A binder at this site on bacterial 2-dehydro-3-deoxygluconate kinase had to reconcile different kinds of chemistry. Leucines and isoleucines offered greasy surfaces to cover, but among them lay acidic side chains and a glycine-rich stretch of exposed backbone, polar groups that are costly to strip of water unless they find new partners.

Target sequence: MISTINELARNADIVLPGVEEGKILMGSSNPEEIADFYLQGEKTHTVIVKIGSKGAFVKTADGDKYEVNGFKVNNVVDTVGAGDGFALGVITALLDGKSMKSAVMRGNAVGAMQVQTPGDNDGYPDQAKLTDFYLAEGVTEK

Starting binder: MRRLRRRQRRRLRRILRHLPPKDPERVVDIALRTLAVQAAMRMAAGRPPEPLADPEVVAELLREQ

In silico complex, binder last:
């Protein structure tokens, strides 16, 4: 089961593991070790390791690596749907032509707004709410 | 089988109306696969799947391996 799942992940262009999953899936809780494991796949060019409230660690097949800071969350209501929101935030931003850093930032933002809202995906922002969030945090997408 | 994937695509389109992308159908296609891989990894690590995971897409991807 685990080896089949790891092979599936290594065949994806972009893989978004949670850091807490690494110990079970491949034996490490270190974000760069997790990313390197999945980058061994021929098709995987980007791994985005979610590190909870701290944000995400990104590594690419060409060796570029960085962290994208998370957003402070004062009132966690329910974490359900945060990972779905992270993934949708990243995908939508990339296909809108944003940089990978900005795409991961959008993923962090959508996830942060979702955990503060009850429901499965009721906290996912529209564009106006996303813009307002960015203004309050002092950030912009590139 | 295709009926369940069509329902999941409809869910994704509804959610994406909040953050409308330039190419929404391409986003839906990529999101379906991405969410399924994420769900498979969570499940293998003993974590519950998230709400947008489609178990039939996960099963199909696993059969292709």
């Amino acid at each position: 089961m685990i080896s089949t799942i790891n092979e599936l992940a290594r065949n994806a262009d972009i893989v978004l593991p949670g850091v807490e999953e690494g110990k079970i899936l491949m034996g490490s809780s270190n974000p760069e070790e997790i990313a390197d494991f999945y980058l061994q796949g021929e098709k995987t060019h980007t791994v985005i390791v979610k590190i909870g409230s701290k944000g995400a660690f990104v590594k690419t097949a060409d060796g570029d690596k960085y962290e994208v800071n998370g957003f402070k969350v004062n009132n966690v209501v329910d974490t359900v749907g945060a990972g779905d929101g992270f993934a949708l935030g990243v995908i939508t931003a990339l296909l809108d032509g944003k940089s990978m850093k900005s795409a991961v930032m959008r993923g962090n933002a959508v996830g942060a707004m979702q955990v503060q809202t009850p429901g499965d995906n009721d906290g996912y922002p529209d564009q106006a709410k996303l813009t307002d969030f960015y203004l309050a945090e002092g950030v912009t997408e590139k | 089988m295709r009926r369940l994937r069509r329902r999941q695509r409809r869910r994704l389109r509804r959610i994406l109306r909040h953050l409308p992308p330039k190419d929404p159908e391409r986003v839906v296609d990529i999101a379906l696969r991405t969410l399924a891989v994420q769900a498979a990894m969570r499940m293998a690590a003993g974590r519950p799947p998230e709400p947008l995971a489609d178990p039939e897409v996960v099963a199909e991807l696993l059969r292709e391996q």

The binder had three helices and laid the second along the site, with the other helices and the connecting loops touching the edges. Each variant was made from the best design so far, called the parent, and compared with it. All structures and binding effects described here were computed, and would need confirming by experiment.

## Variant 1: L16Q

Leu16, in the binder's first helix, only grazed the target's Thr92. With glutamine in its place, predicted binding was greatly reduced, and the complex could not be placed with confidence. So marginal a contact did not explain this. The leucine may have helped hold the binder's own helices together.

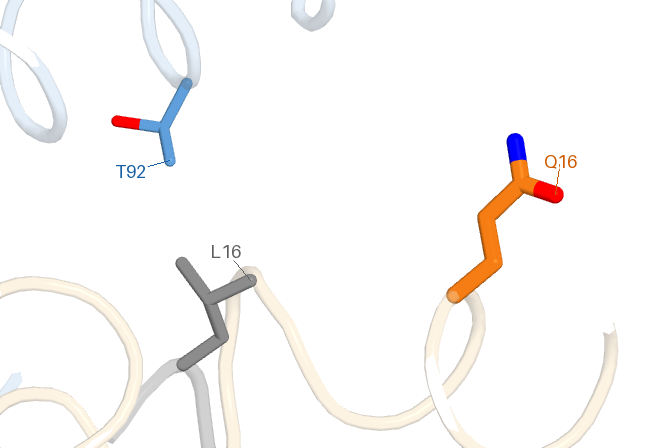
L16Q near target Thr92, overlaid on the parent's pose, with the old side chain gray, the new one orange and target residues blue. Throughout, dashed lines are the polar contacts of just the one model drawn; some don't hold up in repeat predictions, and the text doesn't count them.

## Variant 2: E50K

The binder's Glu50, in the loop after the second helix, hydrogen-bonded to the target backbone from Gly81 to Asp84, despite lying near the like charge of Asp84. Reversing its charge sharply reduced predicted binding. Lys50 merely rested against Gly81, and those hydrogen bonds disappeared. Backbone NH groups at the start of a helix often cradle an anion, and here that probably outweighed repulsion from the aspartate.

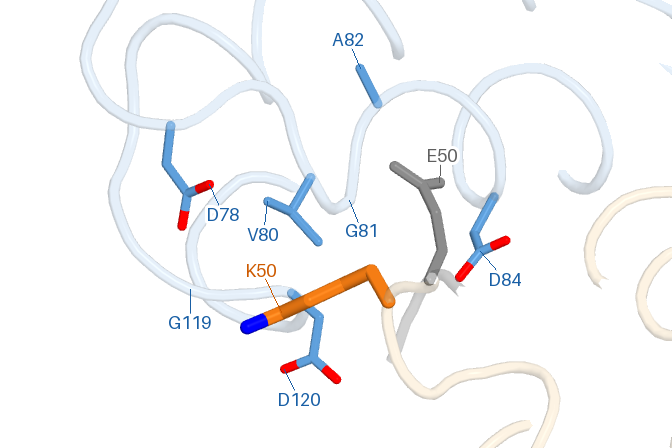
E50K beside target Val80, Gly81, Ala82 and Asp84.

## Variant 3: R42V

Arg42, on the binder's second helix, made only glancing contact with target Glu21. Predicted binding was reduced by the change to valine. Val42 did pack against Glu21, but the binder's Arg47 stopped packing on Glu20 and Glu21. Removing a positive charge near this acidic patch may have hurt, as may valine's poor fit to helical geometry.

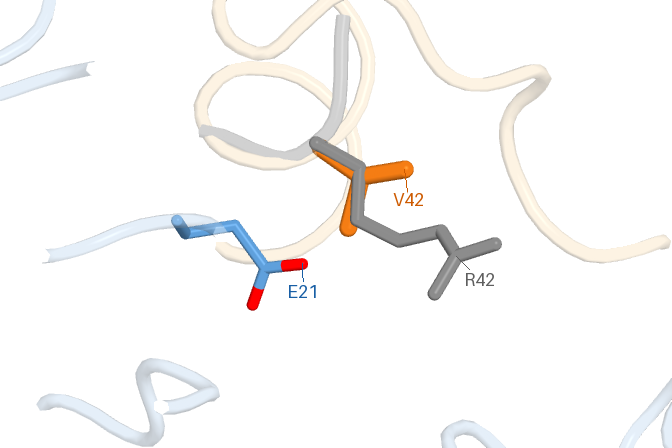
R42V next to target Glu21.

## Variant 4: Q38V

From the middle of the second helix, binder Gln38 hydrogen-bonded to target Lys50 and the backbone of Gly83. The valine variant showed reduced predicted binding. Val38 hardly reached the target's Leu16 and Lys50, and a short hydrocarbon side chain presumably left the polar groups here without a partner.

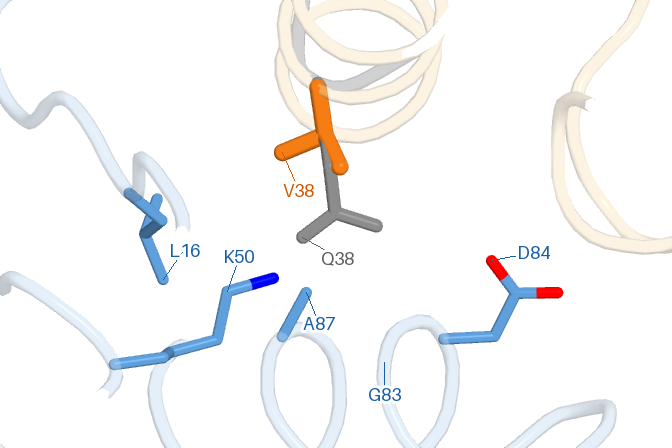
Q38V among target Leu16, Lys50, Gly83 and Asp84.

## Variant 5: V27K

Binder Val27, early in the second helix, sat against target Thr92 and Leu95. Lysine here reduced predicted binding. It kept the Leu95 contact but not Thr92, and the binder's Lys22 lost its backbone hydrogen bond to Asp96. A long, charged side chain probably fitted poorly against this largely nonpolar helix face.

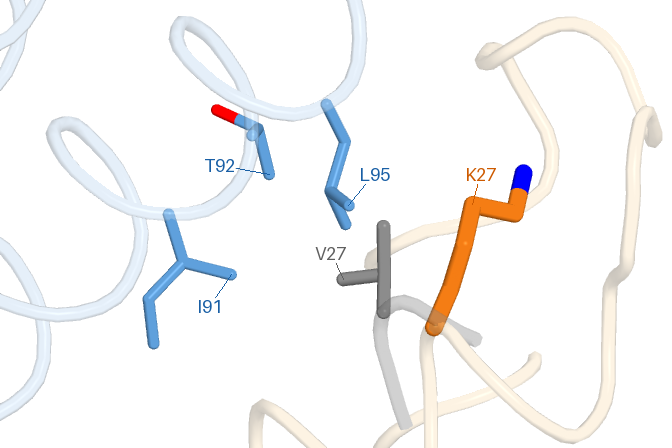
V27K facing target Ile91, Thr92 and Leu95.

## Variant 6: K22R

In the loop between the first two helices, binder Lys22 packed on target Asp96 and bonded to it through the backbone. Although arginine preserved the charge, predicted binding was reduced. The hydrogen bond survived without the packing, and binder Leu19 came away from Gln127 and Leu130. The bulkier guanidinium group may have shifted the loop.

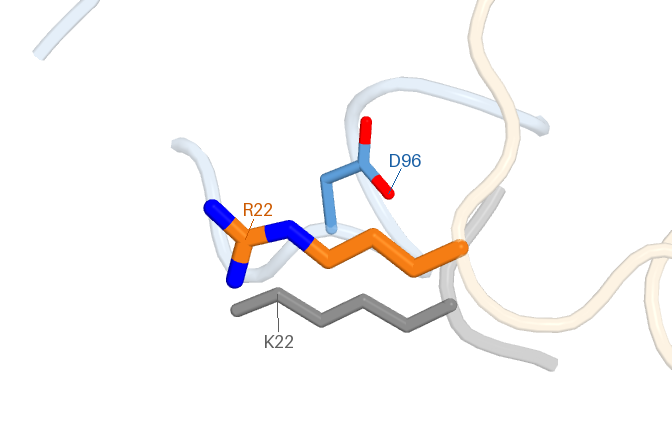
K22R beside target Asp96.

## Variant 7: K22A

The same lysine, with its contacts to target Asp96, was next cut back to alanine. Predicted binding improved, and K22A entered the parent. Ala22 lay against Thr92, while binder Leu19 moved to Leu88 and binder Pro20 met Asp126 and Gln127. The loop seemed to have settled differently. Leu19 had also left Gln127 and Leu130 with arginine at 22, so that loss could not explain the opposite outcomes.

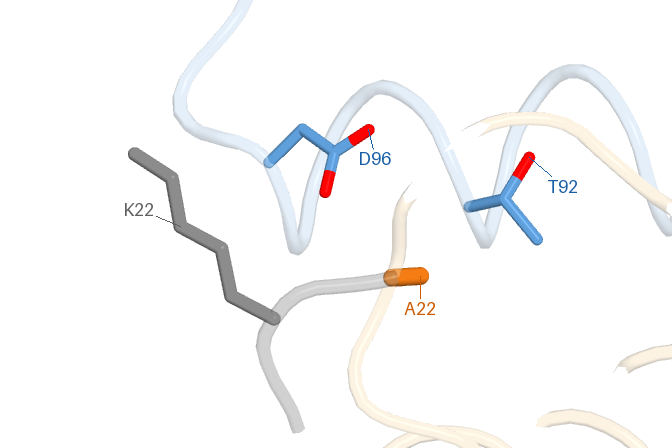
K22A with target Thr92 and Asp96.

## Variant 8: V27A

In the new parent, binder Val27 packed on target Leu95. Trimming it to alanine improved predicted binding, and this mutation was carried forward with K22A. Ala27 only brushed Ile91 and Leu95, but the adjoining loop rearranged: binder Pro21 reached Thr92, Leu19 returned to Gln127, and the backbone at 22 bonded to Asp96 again. A small, helix-favoring residue may have let this end of the binder seat more comfortably.

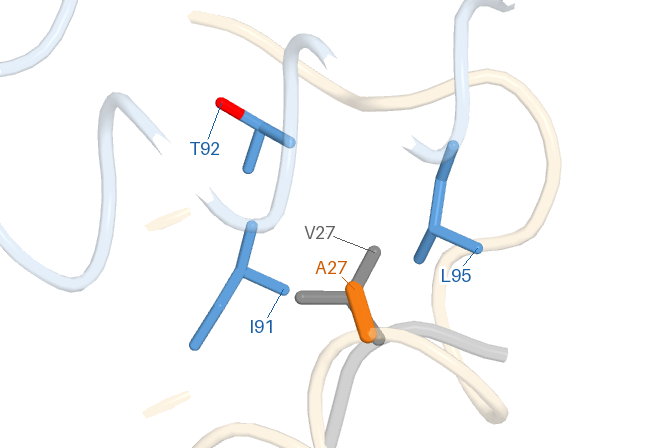
V27A opposite target Ile91, Thr92 and Leu95.

## Variant 9: M41K

Binder Met41 reached from the second helix into a pocket lined by target Ala9, Val15, Pro17, Leu25 and Tyr38. Predicted binding was reduced when it became lysine. Lys41 held on to only Pro17 and Leu25, and binder Gln38 lost its bond to Gly83. Lysine is similarly long and flexible, but its charged tip was probably unwelcome in so hydrophobic a pocket.

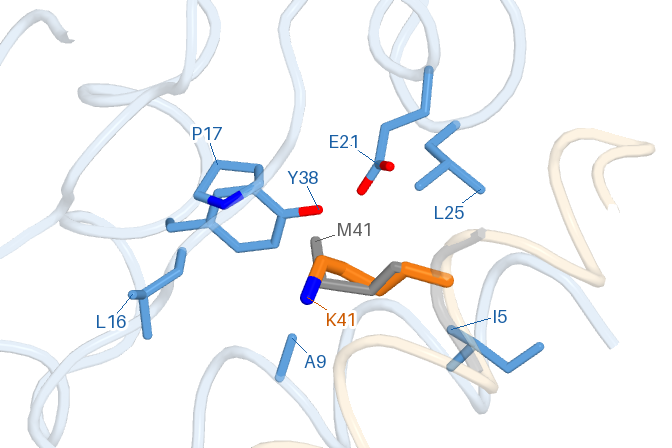
M41K amid target Ala9, Pro17, Leu25 and Tyr38.

## Variant 10: M41K+L52K

This variant paired the same change to the binder's pocket-filling Met41 with one at Leu52, a loop residue that packed on target Asp84 and Asn121 and bonded to Asp84 through its backbone. Predicted binding was severely reduced, and no reliable pose emerged. Since M41K alone had cost less, L52K apparently added to the damage, perhaps by unsettling the loop that carried Glu50.

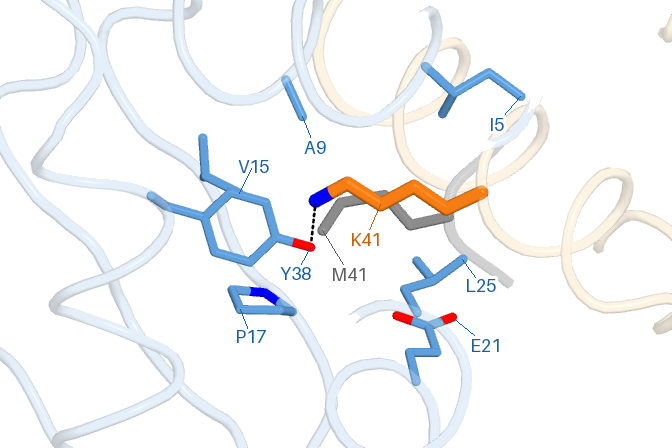
The M41K mutation of this pair, with target Val15, Pro17, Leu25 and Tyr38.

## Variant 11: R26F

Arg26, near the start of the binder's second helix, leaned on target Leu95. Phenylalanine brought a large reduction in predicted binding. The ring still touched Leu95, but binder Ala22 lost its bond to Asp96 and Leu19 shifted off Gln127. Extra hydrophobicity seemed to buy nothing here, and the lost positive charge may have mattered on an acidic target.

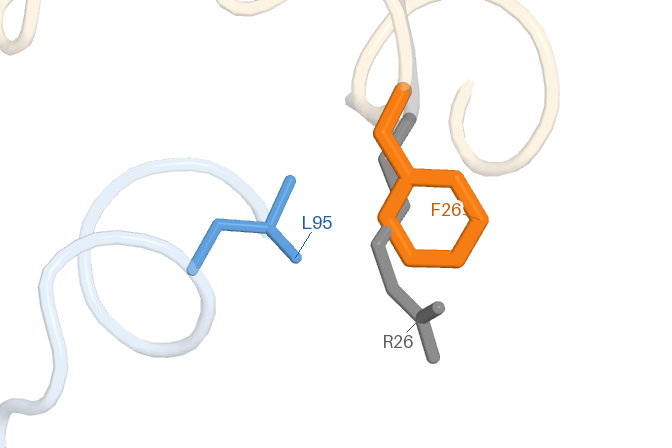
R26F against target Leu95.

## Variant 12: L19A

Binder Leu19, just past the first helix, rested on target Gln127. Shortening it to alanine left predicted binding much reduced. Ala19 made no lasting contact with the target, and neighboring His18 no longer packed on Tyr124. Although the leucine's partners varied between models, its bulk was probably needed to anchor this edge of the interface.

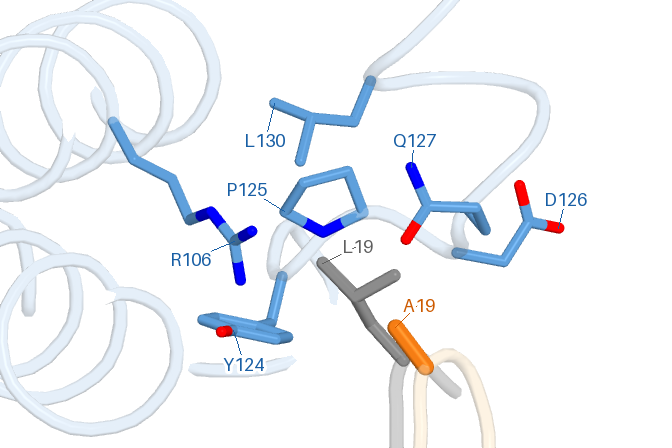
L19A near target Tyr124, Asp126, Gln127 and Leu130.

## Variant 13: E50K

The charge reversal was repeated in the current parent, where binder Glu50 still gripped the target backbone from Gly81 to Asp84. Once more, predicted binding was greatly reduced. Lys50 found the backbone of Thr79 and packed on Asp84, but binder Gln38 lost its bond to Gly83. An amine cannot accept hydrogen bonds as a carboxylate does, which likely explained the result in both backgrounds.

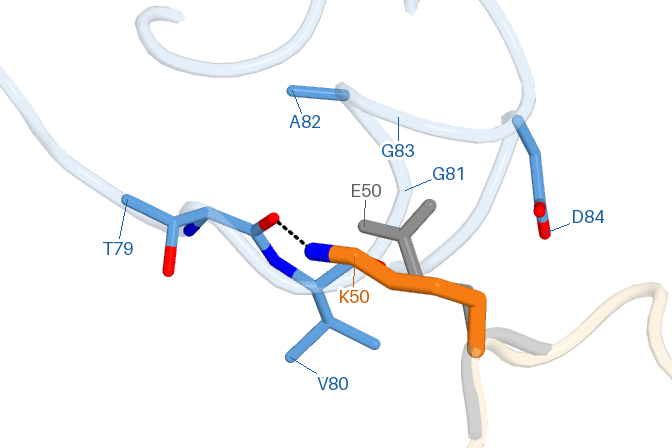
E50K along the target segment from Thr79 to Asp84.

## Variant 14: V37I+A45M

Both mutations enlarged residues on the binder's second helix, where Val37 touched target Leu8 and Ala9, and Ala45 touched Glu21 and Ile24. Predicted binding was essentially unchanged, so the parent stayed. Ile37 kept the same partners and Met45 added Glu20, but binder Met41 drew away from Ala9 and Val15. Gains at the rim may have been offset by a shallower fit in the pocket.

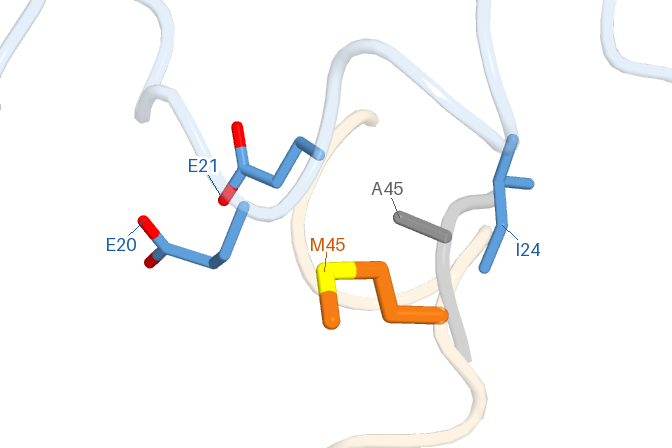
The A45M mutation of this pair, with target Glu20, Glu21 and Ile24.

## Variant 15: A44S+R47L

Binder Ala44 packed on target Ile5 late in the second helix, and Arg47, in the following loop, formed salt bridges with Glu20 and Glu21. Together the mutations reduced predicted binding. Ser44 still met Ile5 and Leu47 still lay against both glutamates, but the salt bridges were gone. Their loss was a plausible cause, though a polar serine beside Ile5 could also have contributed.

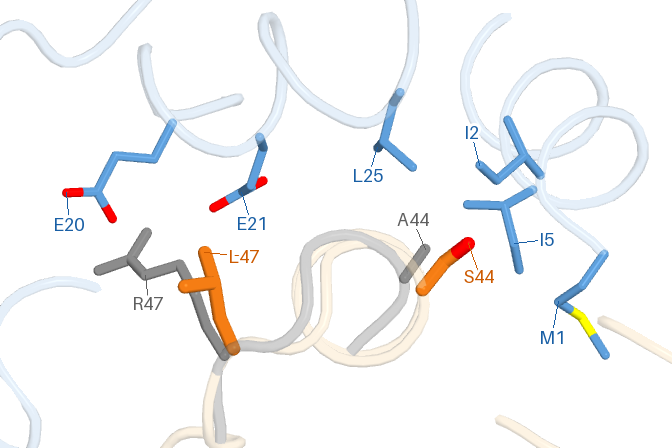
A44S+R47L with target Ile5, Glu20, Glu21 and Leu25.

## Variant 16: A22K+V37A

Here binder Ala22, bonded through its backbone to target Asp96, reverted to lysine, while Val37, lying on Leu8 and Ala9, shrank to alanine. The pair improved predicted binding and became the parent, with V27A retained. Lys22 packed on Asp96 again, and Ala37 touched only Ala9. Elsewhere, binder Arg26 gained a salt bridge to Asp13, and the backbone of Leu19 bonded to Tyr124.

Less bulk at 37 may have allowed the helix to reseat, but neither mutation was tested alone in this parent. Since removing Lys22 had helped earlier, its value may have depended on its surroundings.

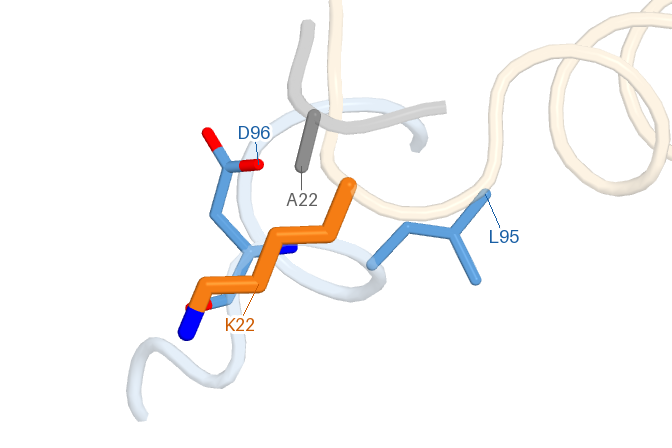
The A22K mutation of this pair, with target Leu95 and Asp96.

## Variant 17: A27E+R33Q

On the binder's second helix, Ala27 lightly touched target Ile91 and Leu95, and Arg33 packed on Ala12. Predicted binding was drastically reduced, leaving no trustworthy pose to inspect. Glutamate at 27 would bring charge to the same nonpolar patch where lysine had fared poorly, but the loss of Arg33 could not be separated from that effect.

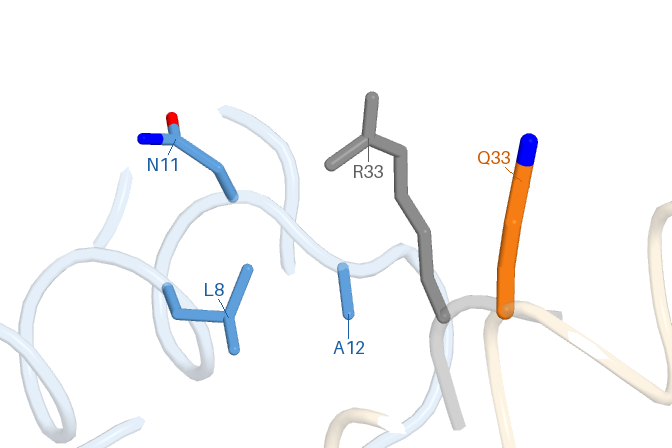
The R33Q mutation of this pair, with target Leu8, Asn11 and Ala12.

## Variant 18: R11H+L52K

Arg11, in the binder's first helix, formed a salt bridge with target Asp122, while binder Leu52 bonded through its backbone to Asp84 and packed on Asp84 and Leu88. Changing both strongly reduced predicted binding, and the binder's position became uncertain. Histidine, shorter and mostly neutral, would be unlikely to keep the bridge, and lysine would put charge beside Leu88. Either could have been responsible, although L52K had also appeared harmful alongside M41K.

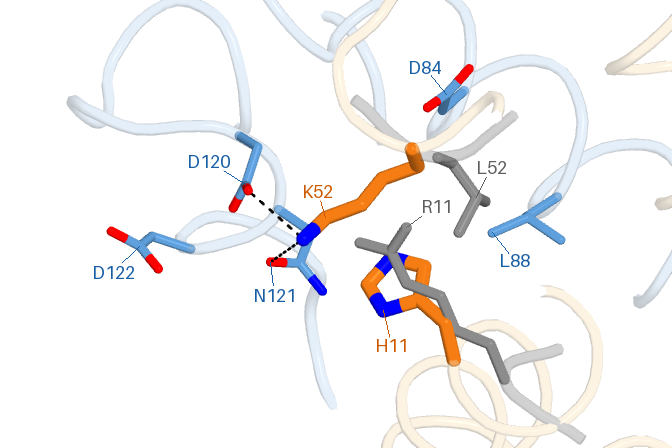
R11H+L52K with target Asp84, Leu88 and Asp122.

## Variant 19: R26Y

By now binder Arg26 both packed on target Leu95 and paired with Asp13. With tyrosine, predicted binding was reduced. Tyr26 kept Leu95 but lost the salt bridge, and binder Leu19 lost its hydrogen bond to Tyr124. Phenylalanine had been unfavorable before that bridge appeared, so the broader inference was that a flexible cation suited this position better than an aromatic ring.

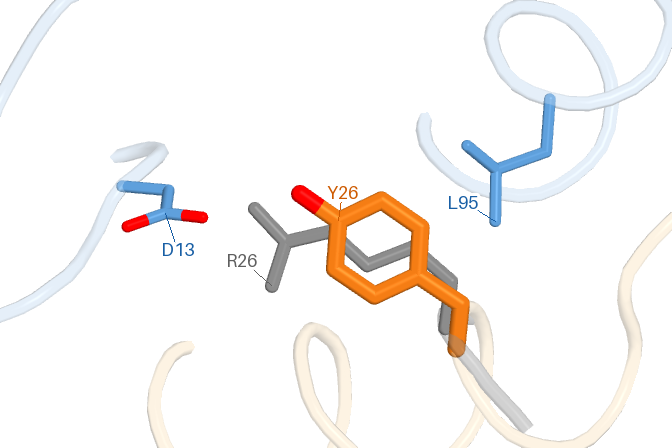
R26Y with target Asp13 and Leu95.

## The final design

The best design overall was variant 16. With position 22 back to lysine, it differed from the start only by V27A+V37A, yet its predicted binding was greatly improved and its interface was modelled with confidence.

Final binder: MRRLRRRQRRRLRRILRHLPPKDPERAVDIALRTLAAQAAMRMAAGRPPEPLADPEVVAELLREQ

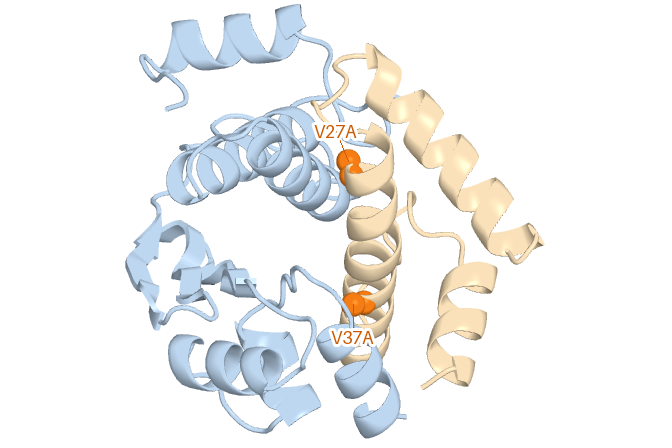
The final complex, with the target pale blue, the binder pale orange and the side chains that differ from the start shown as orange spheres.

## What this target wants from a binder

The predictions favored a helix that matched each patch of the site in turn. Its hydrophobic anchor was Met41, in the target pocket around Val15, Pro17, Leu25 and Tyr38. Binder Ile30 and Thr34 covered Ile91, and Leu61 and Leu62 covered Leu8, though none of these was varied. In the binder's loops, leucine was preferred at 19, by target Tyr124 and Gln127, and apparently at 52, by Asp84 and Leu88. The binder's Leu16 was also worth keeping.

At the target's Gly81 to Asp84 segment, the predictions favored hydrogen-bonding partners: a carboxylate at binder position 50, despite the nearby aspartate, and a glutamine at 38. Arginine was preferred at binder positions 26 and 42, near acidic residues, and less certainly at 11 and 47, which were changed only in pairs. Position 22 appeared in improved designs as either alanine or lysine.

Small residues were favored where the second helix crossed target helices, with alanine at 27 and, on paired evidence only, at 37. The changes to avoid, by these predictions, were charge at 27, 41 and probably 52, an aromatic ring at 26, valine at 38, and above all lysine in place of the backbone-binding Glu50.